# Designing a minibinder against a Chloroflexota MutT protein

The target was a protein from a Chloroflexota bacterium, annotated as DNA mismatch repair protein MutT. The sequence used may be one domain of it.

Target sequence: MKLENEQIKFCPICGTTIKNRSFGHPSCPNDHFVWYQDPKVAVGALVKKNEKLLLVKRKFPPHINKWSYPSGFVDAGEKVEDAARREVLEETNINVEIEKLLGVYSSKNNDTIYIAYSANALDNHIVTGSESLDASWFEVNKLPSLAFKHDQKILQRWKDLYWKNS

The starting design was a minibinder of 63 residues in four helices.

Starting sequence: MTKEERQKMVADIIQYGLSSSRLKRKFKKLSKKEQEKVIKRLRKILERNGMEERLEEFFYYVL

Here is the predicted structure of the unmutated complex.
Amino acid sequence: MKLENEQIKFCPICGTTIKNRSFGHPSCPNDHFVWYQDPKVAVGALVKKNEKLLLVKRKFPPHINKWSYPSGFVDAGEKVEDAARREVLEETNINVEIEKLLGVYSSKNNDTIYIAYSANALDNHIVTGSESLDASWFEVNKLPSLAFKHDQKILQRWKDLYWKNS
Amino acid sequence: MTKEERQKMVADIIQYGLSSSRLKRKFKKLSKKEQEKVIKRLRKILERNGMEERLEEFFYYVL
Repeated sequence: MKLENEQIKFCPICGTTIKNRSFGHPSCPNDHFVWYQDPKVAVGALVKKNEKLLLVKRKFPPHINKWSYPSGFVDAGEKVEDAARREVLEETNINVEIEKLLGVYSSKNNDTIYIAYSANALDNHIVTGSESLDASWFEVNKLPSLAFKHDQKILQRWKDLYWKNS
Repeated sequence: MTKEERQKMVADIIQYGLSSSRLKRKFKKLSKKEQEKVIKRLRKILERNGMEERLEEFFYYVL
């Protein structure tokens, strides 16, 4: 969870007051630290196997106890597809083959850009990761309520591409 | 881990927080004693900056 309007005041390295700017970003006068205010990039995967979708039950804010697609943040220097694969493996122990980009989802006043892929599961034995309360396969026509608005848009996009033509 | 490495890790946690899976894995690989040193410094810096709630968030996801 991100606190709005937070601004760093003191360099976390030397403790000096943050009063300089480096290309518009608050910075330490001693060049130890730049406070970057970049958007975050998250990636999720709509993972299918045998007409079922893989969901995880959220353990942390926002939307604790709600179901969503396996997802997480993309690390600097990491390919987005690799991050999607990594997050599914970490949260569920399921290996996947990334298939297609379903979409990019963003909104005003949300600092996170969400990238969604479709994926095919290469195995099916779930081990719920420590960052989720639960993980399970759900039949496409019996899905639980999903945590985020973009989860429904992603599902509809996936259905348009795959479900009615299978 | 050196003092300088710890200082850099603390700065990175403040900058990136939970949006860096690489950073979380690095922290979890530390010995408990090194983790405690990182947390102690992190708490001091966050409190000075008025960002105490970021420490709670870090505990919630990592510890």

The site ran from the target's N-terminal loops, around I8, F10, P12 and W35, across K40 and F73 to a largely acidic patch containing D75, E87 and E90. Target F60 and P61 lay against the binder's last helix. All structures and binding outcomes here came from computational prediction, and none was measured in an assay.

Each design was made by mutating the incumbent, the best binder up to that point, and was compared with it. Mutated positions always belong to the binder.

## The N-terminal loops and the acidic patch

Applied to the starting binder, L18→I, K28→H and N49→Y were predicted to be detrimental to binding. Binder L18 and K28 had only grazed the target, whereas N49, in helix 3, had hydrogen bonded to the backbone of target K9 and F10. A bulky tyrosine may not have fitted where that small amide did, but the variant had no reliable pose in which to check.

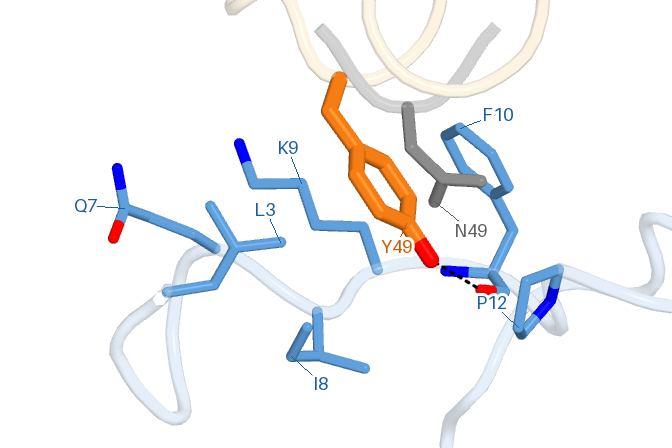
Binder N49→Y beside target I8, K9, F10 and P12, with the old side chain gray, the new one orange and target residues blue. These views use one predicted model apiece and draw its polar contacts as dashes; the text follows the consensus of the predictions, so the two can differ.

Following R25→Y and Y61→S, the target was expected to be bound less well than by the incumbent. Binder R25, in helix 2, had formed salt bridges with target D75 and E90. Binder Y61, in helix 4, had rested on target F60 and P61. Neither replacement held a steady contact, so charge pairing and ring packing were lost together, and their costs could not be separated.

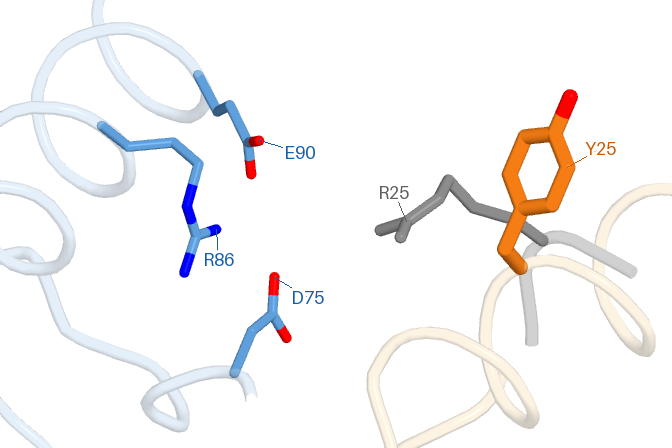
Binder R25→Y with target D75, R86 and E90.

What the S21→D and M51→Q variant did to predicted binding was reduce it. Binder S21 had hydrogen bonded to target D75 and E87, so aspartate plausibly met repulsion there. Binder M51, in the loop before helix 4, had packed against target E6, Q7, I8 and W35, a partly nonpolar spot perhaps less suited to glutamine. The variant could not be placed with confidence.

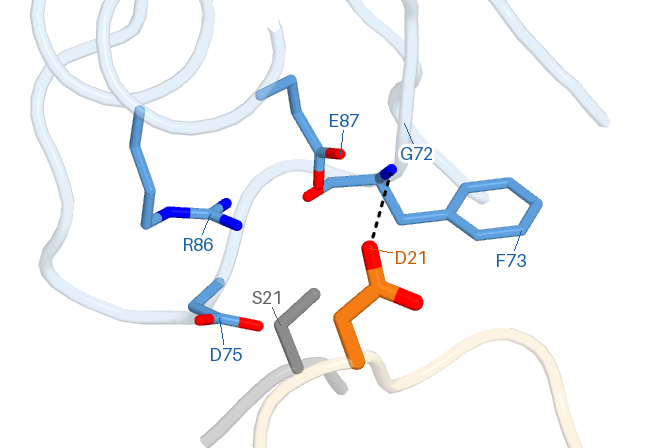
Binder S21→D near target D75, R86 and E87.

The modelled interaction made by the S19→E, R22→K and M51→Y variant lost strength against the incumbent. Binder S19, in the loop after helix 1, had lain against target K40 and F73, and R22 against target D75. No dependable pose emerged. Possible causes included a new charge beside the target's F73 ring and a rigid tyrosine in place of flexible methionine.

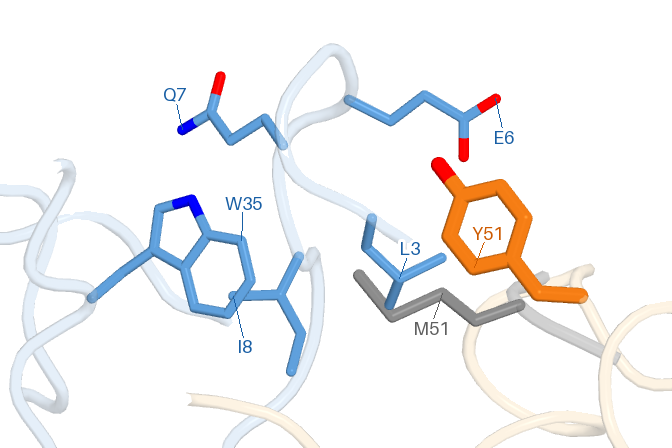
Binder M51→Y among target E6, Q7, I8 and W35.

The R22→T and N49→R variant was predicted to engage the target far less strongly than the incumbent did. Its position on the target was uncertain. Threonine shortened the side chain that had lain along target D75, while arginine was probably too long to reproduce asparagine's hydrogen bonds to the target backbone at K9 and F10.

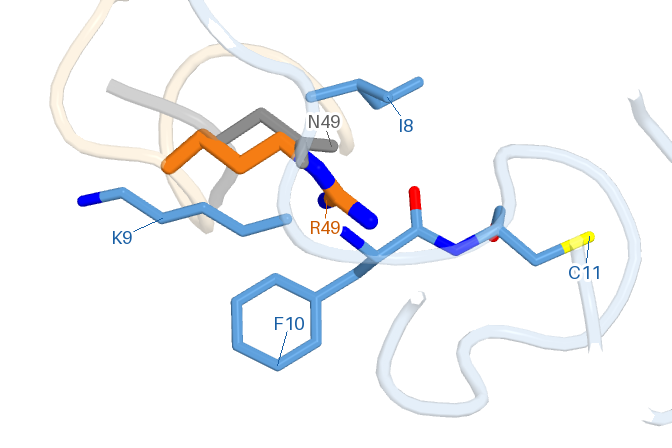
Binder N49→R, overlaid on the earlier pose, with target I8, K9 and F10.

The effect of R22→K and E57→L on computed binding was about neutral, and the starting design remained the incumbent. Lysine kept both the packing on target D75 and the hydrogen bond to it. That bond came from the binder's backbone, which may explain why a similar side chain served. In helix 4, E57 had only brushed target K2, and leucine found no lasting partner.

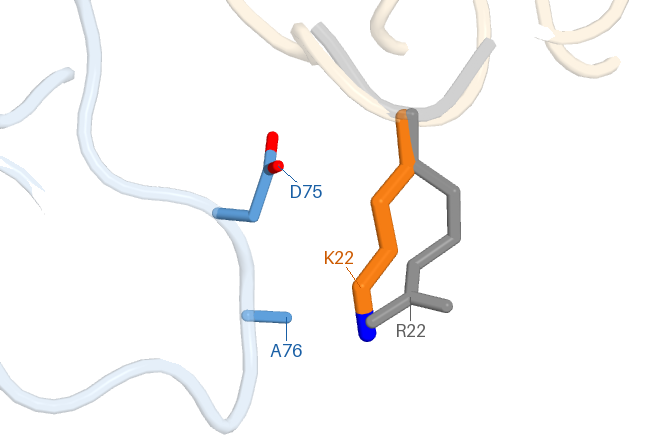
Binder R22→K next to target D75 and A76.

Applied together, A11→N and M51→V were predicted to be highly detrimental, and no trustworthy pose resulted. Binder A11, in helix 1, had nestled against target P12 and F33, a nonpolar surface with little to offer an amide. Valine probably lacked methionine's reach toward target I8 and W35. Polar, aromatic and branched replacements for M51 had now all fared poorly, though always alongside other mutations.

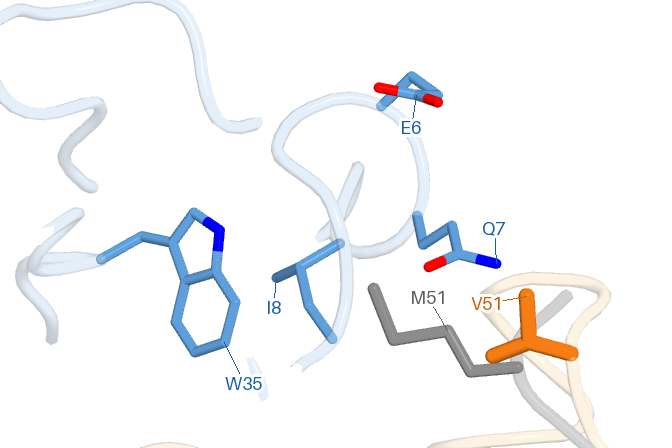
Binder M51→V facing target E6, Q7, I8 and W35.

## Helix 4 and the surface around P12

Following V38→I, E57→L and Y61→K, the target was expected to be bound better, and this design became the incumbent. Binder K61 gave up tyrosine's contacts with target F60 and P61. It instead formed salt bridges with target E87 and E91, packed on E131 and hydrogen bonded to the S71 backbone. Binder L57 now packed on target L3, while position 38, in helix 3, stayed out of contact.

A long, positive side chain reaching acidic residues was an appealing explanation, particularly as the earlier serine at 61 had found no partner. The gain nevertheless belonged to the mutations as a set.

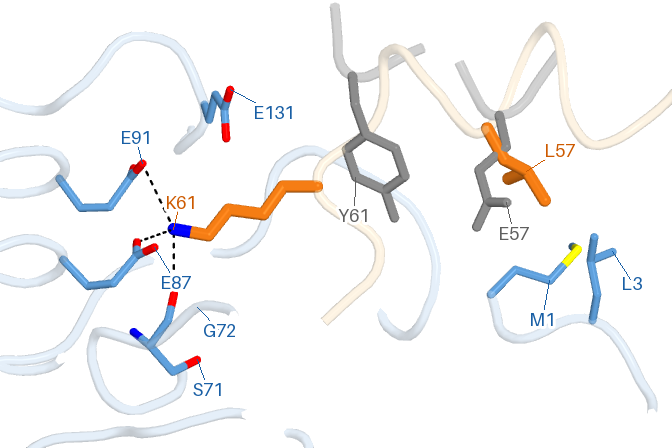
Binder Y61→K and E57→L, with the old binder overlaid on the new pose, among target L3, S71, E87, E91 and E131.

What S19→A and I45→L did to modelled binding was weaken it. Alanine still lay against target K40 and F73, and leucine, in helix 3, still met target P12. Elsewhere, binder R22 lost its packing on target D75 and a hydrogen bond to the A76 backbone. The contacts at the mutated positions did not explain the decline.

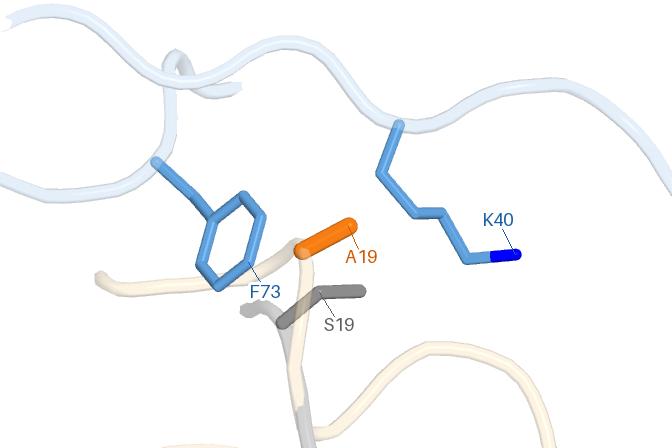
Binder S19→A against target K40 and F73.

The predicted interaction made by the I14→V and I45→V variant gained strength, and both valines were carried forward. Binder position 14, in helix 1, remained at the fringe of target I8, P12 and W35, and position 45 stayed on P12. New packing appeared between binder A11 and target I13, and between binder N49 and target I8. Slightly smaller side chains may have let the helices settle closer to these loops.

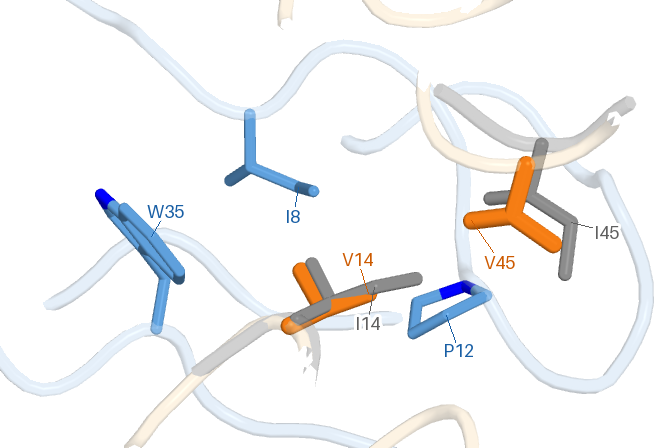
Binder I14→V and I45→V around target I8, P12 and W35.

The N49→Q and K61→Y variant engaged the target less strongly in the model than the incumbent did. Glutamine preserved asparagine's packing and its hydrogen bonds to the target backbone. The restored tyrosine merely skimmed target F60 and F73, giving up lysine's salt bridges with target E87 and E91. This pointed to position 61 as the likelier cause, without clearing the glutamine.

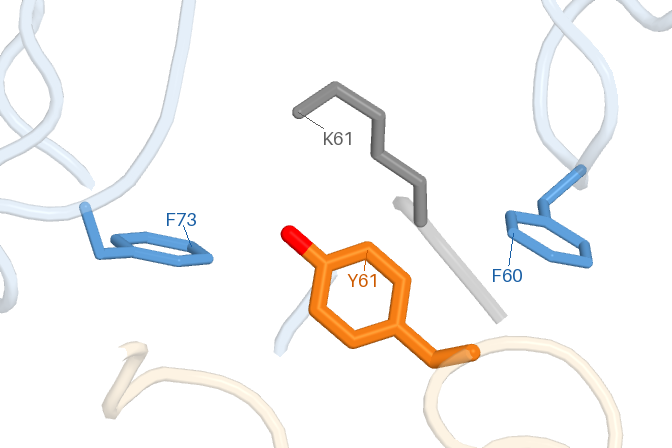
Binder K61→Y, with the old binder overlaid on the new pose, near target F60 and F73.

The effect of A11→K and R54→M on predicted binding was a reduction. Binder R54, in helix 4, had formed a salt bridge with target E6, and methionine made no stable contact. Lysine at 11 still touched target P12, I13 and F33, but nearby binder Q15 lost its packing on F33 and its hydrogen bond to the V34 backbone. The longer side chain may have disturbed the seating of helix 1.

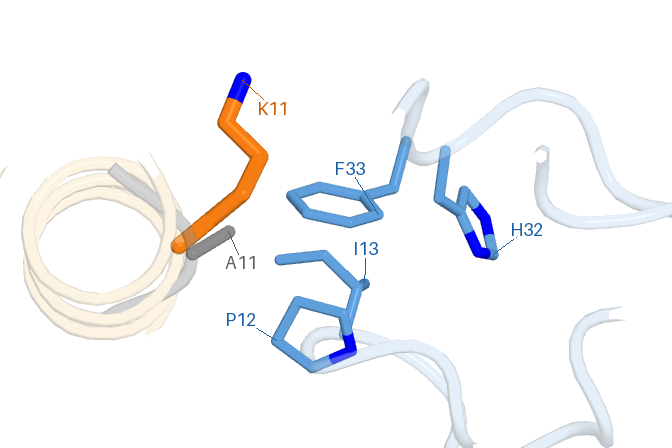
Binder A11→K beside target P12, I13 and F33.

Applied to the incumbent, N49→R and R54→D were predicted to be severely detrimental, leaving no credible pose. Arginine at 49 had again appeared in a design with a large decline, consistent with a poor fit against the target backbone at K9 and F10. Aspartate at 54 also replaced the partner of target E6 with a like charge.

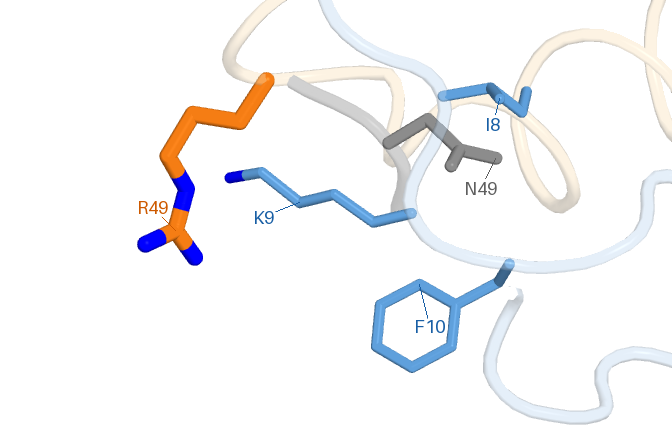
Binder N49→R, overlaid on the earlier pose, against target I8, K9 and F10.

Following F59→L and Y60→M, the target was expected to be bound better, and the variant became the incumbent. Both positions lay in helix 4. Binder F59 had scarcely touched target F60, and leucine had no regular contact. Methionine kept the old tyrosine's packing on target F60 but not on P61. Other contacts were lost too, so the interface offered no clear reason for the gain.

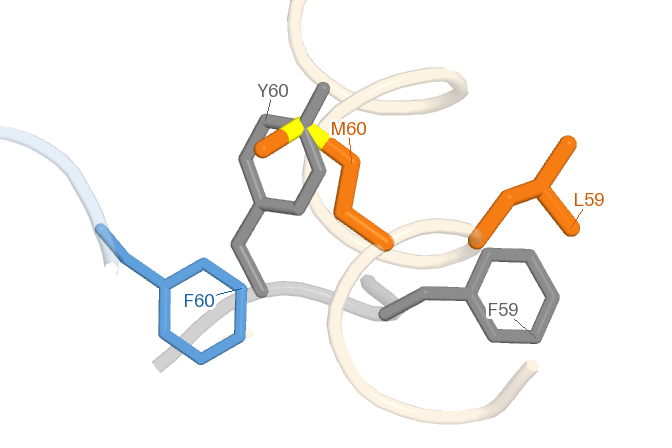
Binder Y60→M and F59→L, with the old binder overlaid on the new pose, at target F60.

## Helices 1 and 2 and the charged rim

What A11→G, R25→M and E53→D did to computed binding was essentially nothing, and the incumbent stayed. Glycine only grazed target P12 and F33, and methionine lost the salt bridges to target D75 and E90. In helix 4, aspartate traded a salt bridge with target K2 for a hydrogen bond to its backbone and packing on M1.

Binder R25 had also sat near the like charge of target R86, which may have offset some of its value. A salt bridge visible in a model was thus not necessarily indispensable.

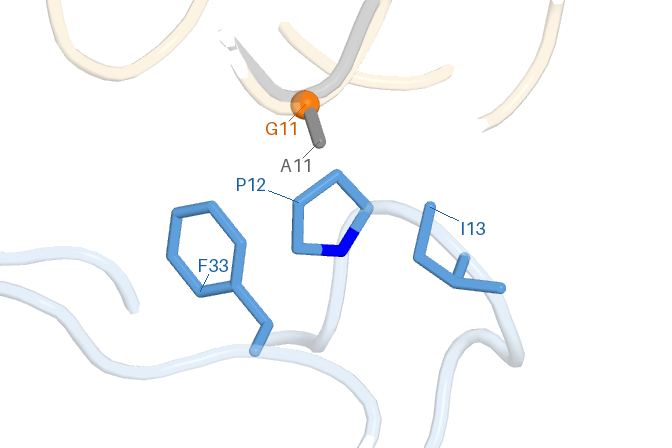
Binder A11→G opposite target P12, I13 and F33.

The modelled interaction made by the E4→K and R54→K variant kept roughly the incumbent's strength, and neither mutation was retained. Position 4, in helix 1, stayed clear of the target. Lysine at 54 lost the salt bridge and only brushed target E6 and W35. Set beside the methionine and aspartate designs, this suggested that a positive charge near E6 might matter more than an exact pairing.

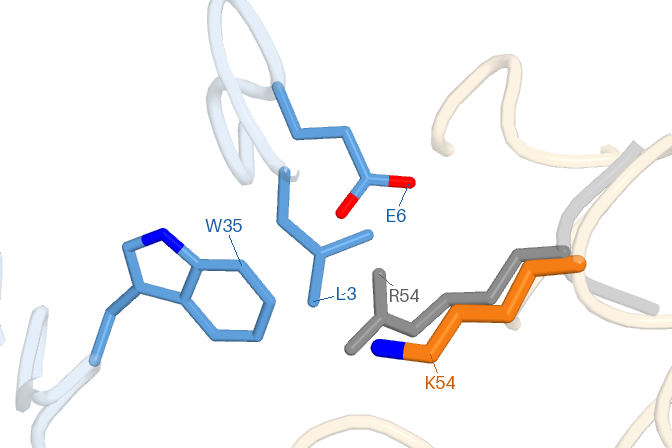
Binder R54→K near target L3, E6 and W35.

The S19→Y and K24→R variant was predicted to engage the target more strongly, and it became the incumbent. Tyrosine packed on target K40 and F73 as serine had, presumably offering a broader surface to the lysine's aliphatic chain and the phenylalanine ring. In helix 2, arginine turned a glancing contact with target E131 into a salt bridge, and binder K61 paired with E131 as well. Either mutation could have supplied the gain.

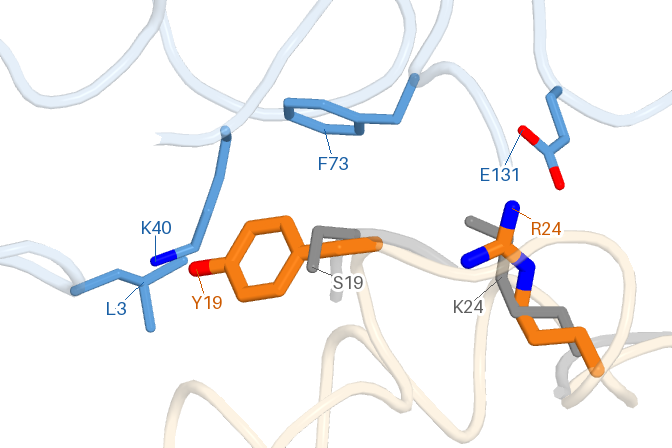
Binder S19→Y and K24→R with target K40, F73 and E131.

The effect of Q15→V, Y19→G and R25→H on predicted binding was a large reduction. Binder Q15, in helix 1, had hydrogen bonded to the backbone of target V34 and Y36, which valine's side chain could not do, although it still packed on F33 and W35. Glycine lost target K40 and nearly lost F73, and histidine hardly reached target E90. Since R25 had been replaced before without net cost, positions 15 and 19 were the stronger suspects.

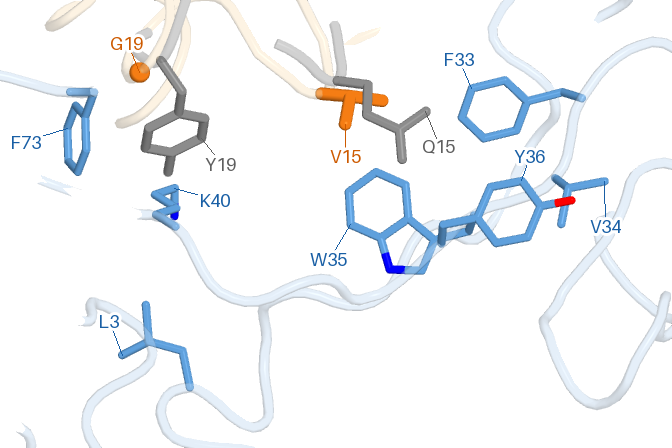
Binder Q15→V and Y19→G along target F33, V34, W35, Y36, K40 and F73.

Applied together, A11→Y and Q15→E were predicted to be very detrimental. Tyrosine lost alanine's packing on target P12 and only skirted I13 and F33, probably because it was too large to sit there. Glutamate hydrogen bonded to the target backbone at Y36 and Q37, but lost V34 and brought a negative charge close to target D38. Unlike glutamine, its charged side chain could accept hydrogen bonds but not donate them.

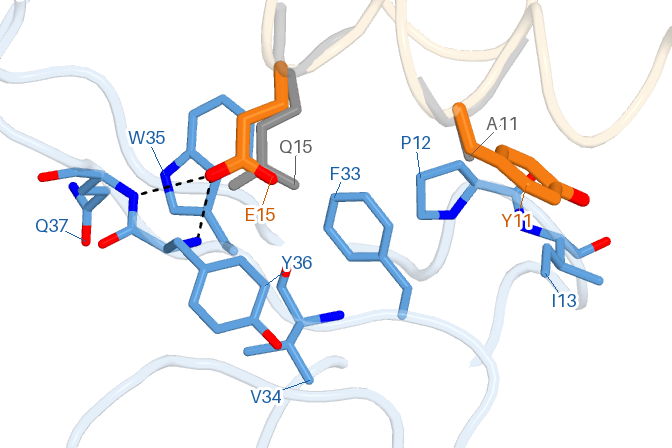
Binder Q15→E and A11→Y with target P12, I13, F33, V34, Y36 and Q37.

## The whole interface

The best design overall was the one completed by S19→Y and K24→R. It also carried I14→V, V38→I, I45→V, E57→L, F59→L, Y60→M and Y61→K. Its predicted binding was far better than that of the starting design, and its interface was modelled with confidence.

Final sequence: MTKEERQKMVADIVQYGLYSSRLRRKFKKLSKKEQEKIIKRLRKVLERNGMEERLELFLMKVL

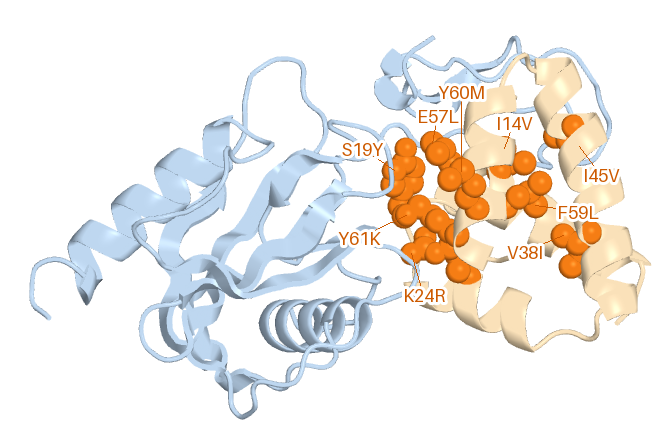
The final complex, with the target pale blue, the binder pale orange and side chains that differ from the start as orange spheres.

Every design changed several residues, so the preferences at single positions remained inferences. Against the target's N-terminal loops, the predictions favored compact side chains and amides that met the backbone. Binder A11 and V45 sat on target P12, Q15 bonded to target V34 and Y36, and N49 bonded to target K9 and F10. Flexible binder M51 covered target I8 and W35, with positive R54 beside target E6.

Across the rest of the site, the predictions favored a large aromatic at binder 19 against target K40 and F73, and nonpolar L57 and M60 against target L3 and F60 respectively. They also favored basic residues facing the target's acids: arginine or lysine at binder 22 along D75, and R24 and K61 at E131. Binder R25 appeared more negotiable.

The predictions disfavored designs with residues larger than alanine at binder 11, bulky residues at 49, or replacements for Q15 or M51. They also disfavored designs that put acidic side chains at 15, 21 or 54, where the target already presented negative charges of its own.